The starting design is an 82-residue minibinder with four helices, set against an apolipoprotein D and lipocalin family protein from Rhodobacterales.

Target sequence: MRTARDHGGAAPAAPLARPPRSISGKMKGLVALGAMAALAACQGTPGVVYRDVSAPISSQVDVTAARLAGDWRVRVAPAQGPVAAGDALRLSESALSLDGPGRFEVVAGPLEGLVLWVLWLDADNRTAAIGGPDGQFGWIMDRAAEGGEDRIRAAREIMAWQGYDMARMTEPDG

Starting binder: SKEKYKEVLKEFIRKHPHFFKLFERELPKDLSKEEKLERFIEFLKKHFSVEFLEALFKKMGVDPKDFNEEIFFEVFLEEFLQ

In silico complex, binder last:
Amino acid sequence: MRTARDHGGAAPAAPLARPPRSISGKMKGLVALGAMAALAACQGTPGVVYRDVSAPISSQVDVTAARLAGDWRVRVAPAQGPVAAGDALRLSESALSLDGPGRFEVVAGPLEGLVLWVLWLDADNRTAAIGGPDGQFGWIMDRAAEGGEDRIRAAREIMAWQGYDMARMTEPDG
Amino acid sequence: SKEKYKEVLKEFIRKHPHFFKLFERELPKDLSKEEKLERFIEFLKKHFSVEFLEALFKKMGVDPKDFNEEIFFEVFLEEFLQ
Repeated sequence: MRTARDHGGAAPAAPLARPPRSISGKMKGLVALGAMAALAACQGTPGVVYRDVSAPISSQVDVTAARLAGDWRVRVAPAQGPVAAGDALRLSESALSLDGPGRFEVVAGPLEGLVLWVLWLDADNRTAAIGGPDGQFGWIMDRAAEGGEDRIRAAREIMAWQGYDMARMTEPDG
Repeated sequence: SKEKYKEVLKEFIRKHPHFFKLFERELPKDLSKEEKLERFIEFLKKHFSVEFLEALFKKMGVDPKDFNEEIFFEVFLEEFLQ
């Protein structure tokens, strides 16, 4: 029996939704499975959750918008979510509105409307782990597209502490 | 009990070695034990709330009243520093 931590790769990691087909009026019992449910689950819907929401979660308290701002490359992310592994991401300081210690509401740009909990920011601002209590997103980003693997591993450990299922996360280009 | 708390802490630290190694690498070698403890407590408070740590260890079977940063630090020293 495998440990939860090192699941056989990305098999459960958020497979992208597949369009099922719609079926007729016996939907209640059988055909609700008629796959409409599978189809409805696809595209980063609010029902996709990547952490155990009963687990405790905490944000790093000494993070400022200035520390978090700038250019990032997403190094680890689930298959569905507001960012994908490999993405280039720019966070403007003026788009990060303080929502609590280590917590920022994004008020402009592609991530507008999200409240980012900074679960960890490396002391030299090179690597960050991002999440939120509802677990509908989470990712690890680094200033560089490559390197810093000890920091990426540390970030994975922190996200697991915060209840994230890291087996559901992917990296660029495997 | 305190023995159970220490064993849970050892297991926790051992299962998360990359994070604790980063802290250990940045810790100056010439600090007194008391100064190292202060840095460890600052590190914990910076990254985690006390409530988070208590809840985490409670899930691991630790009575919240047994939580103690000084004991946590002593176990960290045993695992990483001498």

The binder's Phe12, His16, Phe19, Phe20, Phe48 and Phe52 gather around Trp161, on a helix of the target. Its second helix lies along that target helix, while its third and fourth reach a loop running from the target's Asp52 to Asp62. Every structure and outcome here comes from computation, with no affinity measured. Each design mutates the best one so far, called the parent.

The binder's Arg25 forms a salt bridge with the target's Asp150, and Phe52 rests on the target's Pro56, Ile57, Ser58, Trp161 and Gln162. True or false: Arg25Gln/Phe52Tyr would cost some binding? True, predicted binding falls. The pose shifts and Gln25 finds no steady partner. Tyr52 hydrogen-bonds to the backbone of Trp161 but leaves Ile57 and Gln162, so accommodating its hydroxyl may disturb the fit.

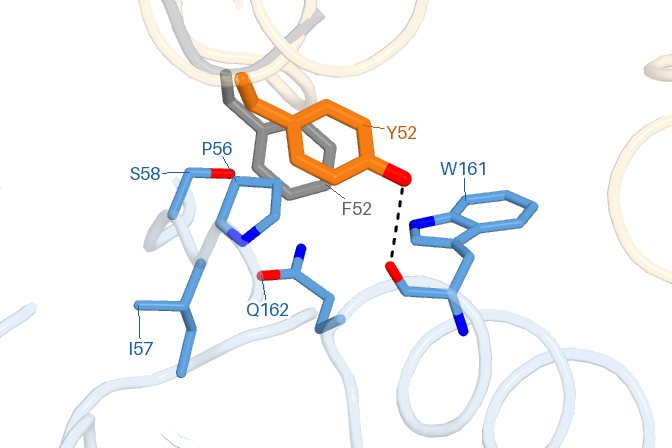
Phe52Tyr beside the target's Pro56, Ser58 and Trp161, with the old side chain gray, the new one orange and target residues blue. Only one of the repeated predictions is pictured each time, with dashes for its possible hydrogen bonds; the text goes by what most predictions agree on, which may be fewer bonds.

Would Phe48Leu/Phe52Tyr, which alters two binder rings touching the target's Trp161, be worth keeping? No, predicted binding declines. The model cannot place the binder reliably. Leucine offers less flat surface than phenylalanine, but either mutation could be responsible.

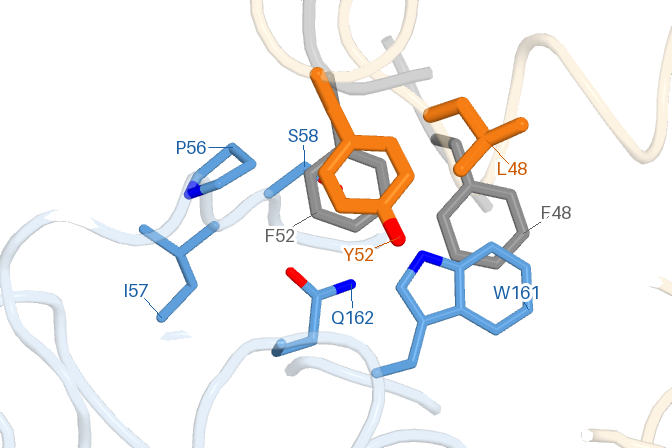
Phe48Leu/Phe52Tyr near the target's Pro56, Trp161 and Gln162.

Does the binder attach better after Arg25Asn replaces the partner of the target's Asp150? No, it is predicted to attach about as before. The salt bridge disappears, as does the binder's Phe20 contact with Trp161. The bridge seems dispensable, which casts suspicion on Tyr52 in the first design.

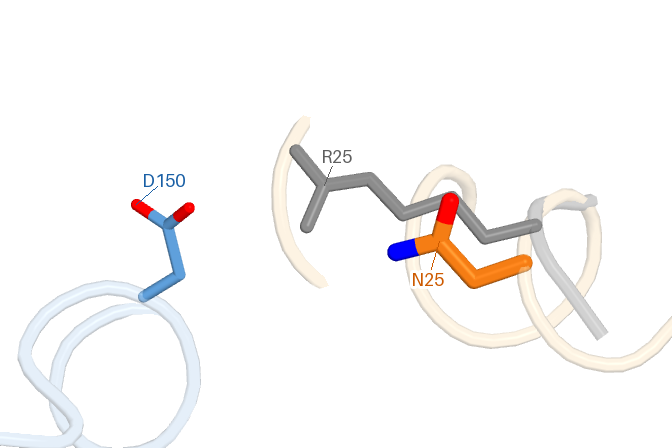
Arg25Asn beside the target's Asp150.

The binder's Phe12 and Phe20 both lean on the target's Trp161. True or false: Phe12Tyr/Phe20Trp would weaken binding? False, predicted binding is retained. Both new rings still meet Trp161, and Tyr12 adds a hydrogen bond to it. These positions apparently accept other aromatics, though without a gain the parent stays.

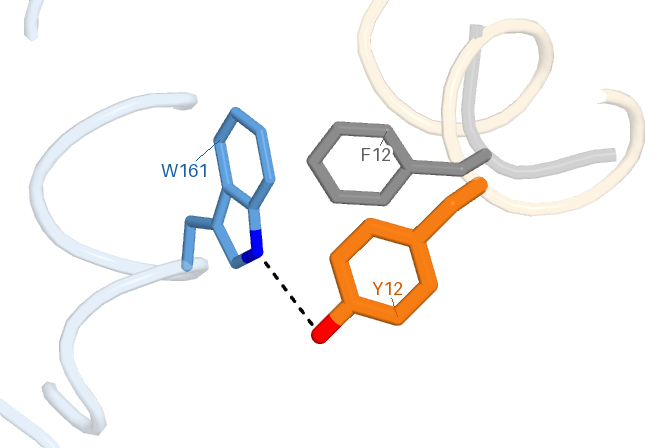
Phe12Tyr beside the target's Trp161.

The binder's Pro17 only grazes the target's Glu157, so would Pro17Gln be worth adopting? Not especially, as computed binding hardly changes. Glutamine is just as peripheral and probably has little to engage.

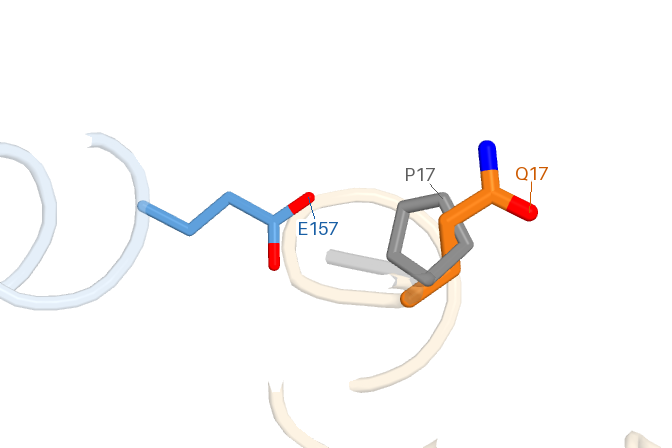
Pro17Gln near the target's Glu157.

The binder's Phe19 sits against the target's Ile158 and Trp161, with a backbone hydrogen bond to Glu157. Does Phe19Asn make it attach better? No, predicted attachment is far weaker. No dependable binding arrangement emerges, probably because a small polar amide cannot cover the greasy patch that the ring did.

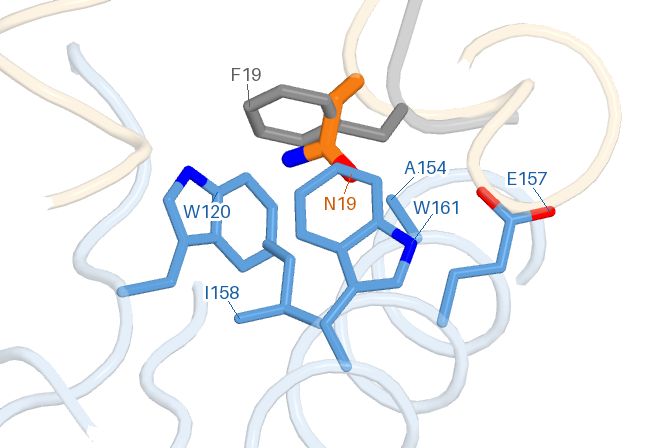
Phe19Asn overlaid on the parent's pose, with the target's Glu157, Ile158 and Trp161.

True or false: Glu26Gln, at a binder residue that just brushes the target's Ala123, would cost binding? False, predicted binding holds steady. Glutamine makes the same faint contact, suggesting that the charge matters little here.

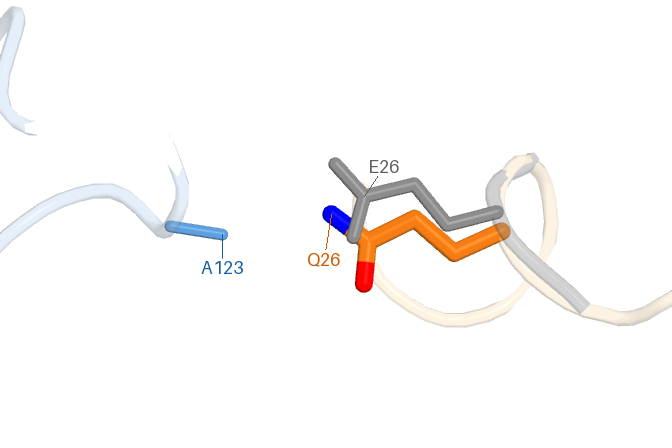
Glu26Gln near the target's Ala123.

The binder's His18 lies on the target's Arg153, Ala154 and Glu157, hydrogen-bonding to the last, while Phe52 spans the target's loop and helix. Would His18Trp/Phe52Ile be worth keeping? No, modelled binding drops. The binder's placement becomes uncertain. Tryptophan may be too bulky for this polar spot, or isoleucine a poor substitute for a flat ring.

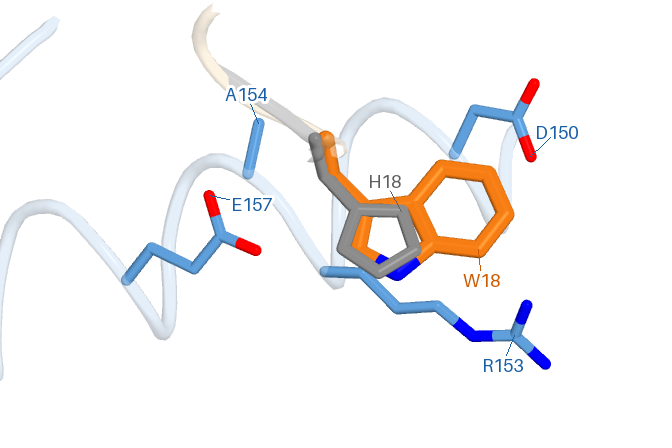
His18Trp beside the target's Arg153, Ala154 and Glu157.

Is attachment better after Phe20Glu swaps out one of the binder's rings on the target's Trp161? No, it is predicted to be much worse. The model finds no convincing pose. Since tryptophan was tolerated here, and Arg25Asn lost this contact harmlessly, the likely trouble is putting a charge into the binder's hydrophobic cluster.

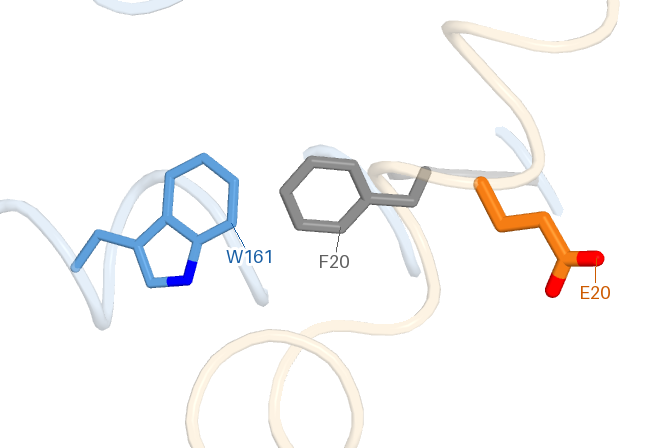
Phe20Glu overlaid on the parent's pose, with the target's Trp161.

The binder's Leu22 touches the target's Trp120 and Ala154, while Phe43 has no stable target contact. True or false: Leu22Tyr/Phe43Tyr would cost binding? False, predicted binding improves, and this becomes the parent. Tyr22 now lies against Arg151, and Tyr43 just reaches Trp120. Tyrosine's ring and hydroxyl plausibly suit this partly polar surface, though neither mutation can take sole credit.

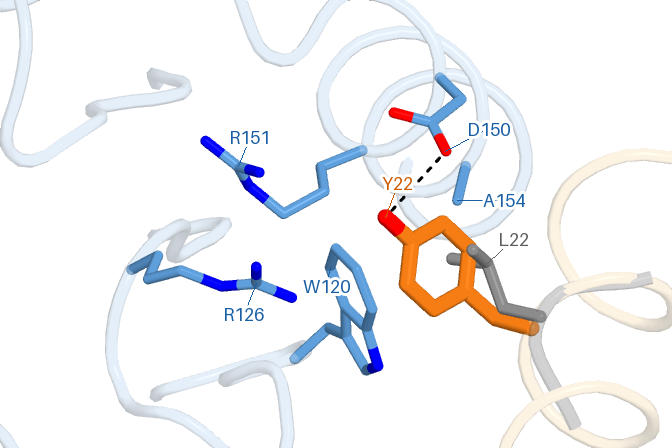
Leu22Tyr among the target's Trp120, Arg151 and Ala154.

In this parent, His47 hydrogen-bonds to the target's Gln60 and touches Trp120, while Leu56 skims the target's Pro56 and Trp161. Would His47Asn/Leu56Met be worth adopting? No, computed binding declines. Asn47 still touches Gln60 but loses the hydrogen bond and Trp120, while Met56 settles on Trp161. The shorter reach of asparagine may be the cost.

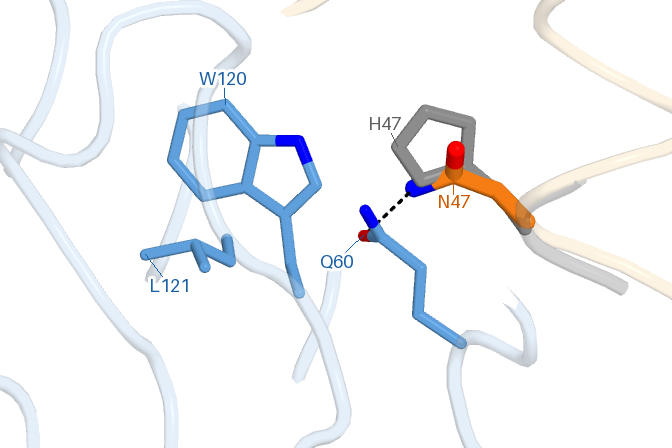
His47Asn beside the target's Gln60, Trp120 and Leu121.

The binder's Phe52 and Ala55 share the target's Pro56, with Phe52 also reaching Trp161 and Gln162. Does Phe52Tyr/Ala55Met attach better? No, it is predicted to attach less well. Both new residues touch Pro56, but Tyr52 leaves Trp161 and Gln162, and the binder's Lys46 loses its backbone hydrogen bond to the target's Val61. New links from Tyr22 and Glu26 to the target's Arg126 apparently cannot compensate.

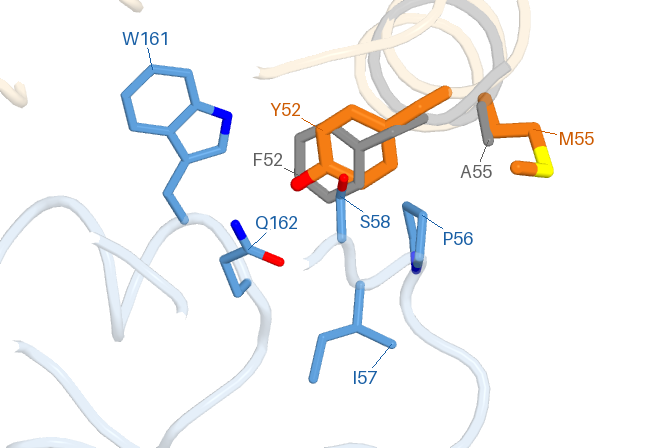
Phe52Tyr/Ala55Met near the target's Pro56, Ser58 and Trp161.

The binder's Phe19 covers the target's Ile158 and Trp161, and Leu56 sits at the fringe of Trp161. True or false: Phe19Ile/Leu56His would cost binding? True, and the predicted loss is large. No reliable complex forms in the model. Isoleucine may lack the ring's shape, or histidine may be too polar for the cluster.

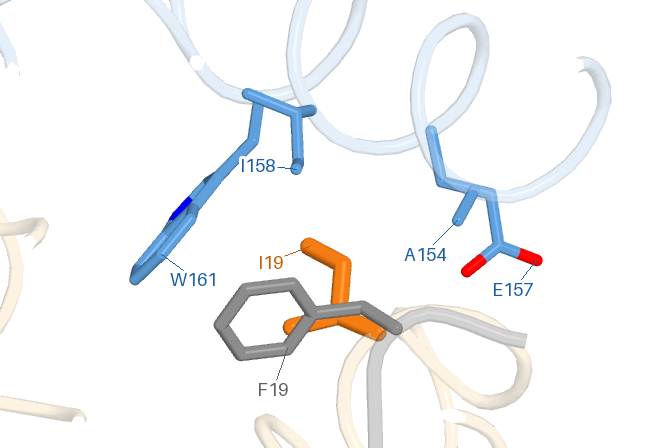
Phe19Ile beside the target's Ala154, Ile158 and Trp161.

Would Phe19Trp/Phe52Tyr, enlarging two binder rings that meet the target's Trp161, be worth keeping? No, predicted binding falls sharply. The pose is again unresolved. The drop exceeds those of the other Tyr52 designs, hinting that Trp19 is too large for its place.

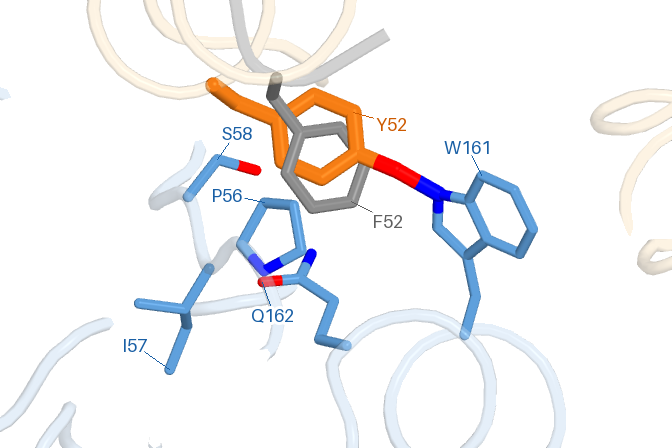
Phe52Tyr near the target's Pro56, Trp161 and Gln162.

The binder's Leu53 has no lasting target contact, and Ala55 rests on the target's Pro56. Does Leu53Phe/Ala55Gly attach better? Yes, predicted attachment improves, making this the parent. Phe53 joins the rings around Trp161, while Gly55 nearly lets go of Pro56. The binder's Phe19 and Tyr22 pick up Ala154, though His18 and Lys46 each lose a hydrogen bond. The added ring is a plausible cause, but glycine may also help the helix settle.

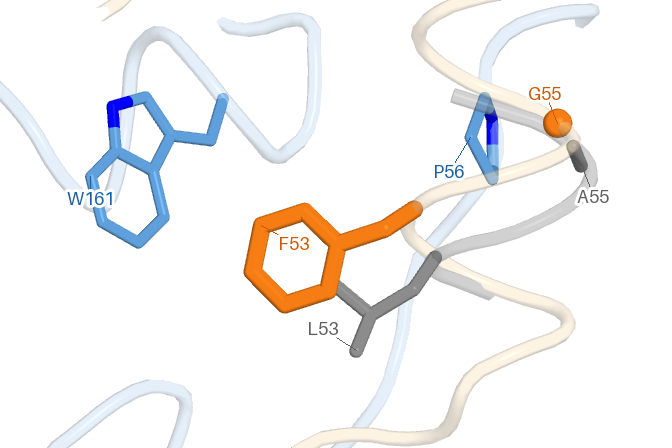
Leu53Phe/Ala55Gly beside the target's Pro56 and Trp161.

The binder's Leu9, in the first helix, makes no steady contact with the target. True or false: Leu9Ala would cost binding? False, predicted binding rises substantially, and the mutation is kept. Ala9 also stays clear of the target, but the binder's His18 gains Ala154, and Tyr22 trades Ala154 for Asp122 and a hydrogen bond to the backbone of Ala123. A smaller side chain may let the helices repack, though the contacts do not explain so large a gain.

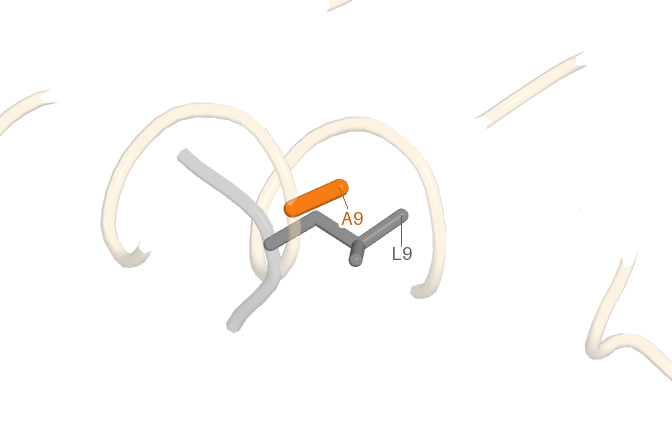
Leu9Ala, with no target residue close enough to be drawn.

That design is the best overall. It carries Leu9Ala/Leu22Tyr/Phe43Tyr/Leu53Phe/Ala55Gly, has a confidently modelled interface, and is predicted to bind far better than the start.

Final binder: SKEKYKEVAKEFIRKHPHFFKYFERELPKDLSKEEKLERFIEYLKKHFSVEFFEGLFKKMGVDPKDFNEEIFFEVFLEEFLQ

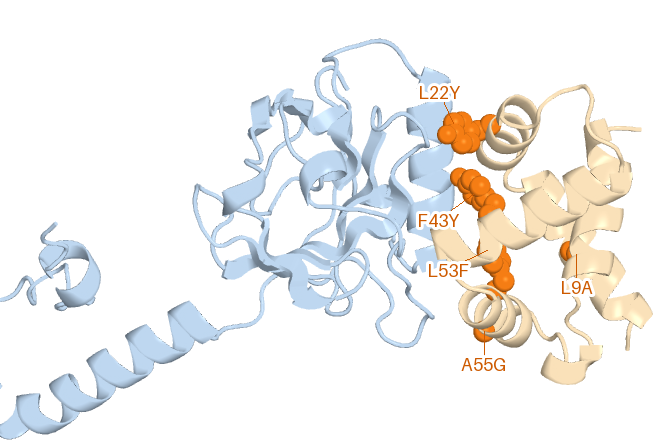
The final complex, with the target pale blue, the binder pale orange and side chains that differ from the start as orange spheres.

For this target, the predictions favor a largely aromatic shell around its Trp161 and Ile158, built from binder positions 12, 16, 19, 20, 48, 52, 53 and 56. Phenylalanine looks best at 19 and 52. Every design replacing either fared worse, although 52 was never changed alone. Positions 12 and 20 tolerate larger rings, but a small polar residue at 19 or a negative charge at 20 is strongly disfavored.

Around that core, the predictions favor side chains that can both pack and hydrogen-bond: the binder's His18 by the target's Glu157, His47 at Gln60, Tyr43 at Trp120, and Tyr22 among Trp120, Asp122, Ala123 and Arg151. That evidence comes from paired mutations. Binder positions 17, 25 and 26 appear forgiving, while alanine is preferred to leucine at 9, away from the target. Above all, avoid trading the core's hydrophobic fit for an extra hydrogen bond or salt bridge.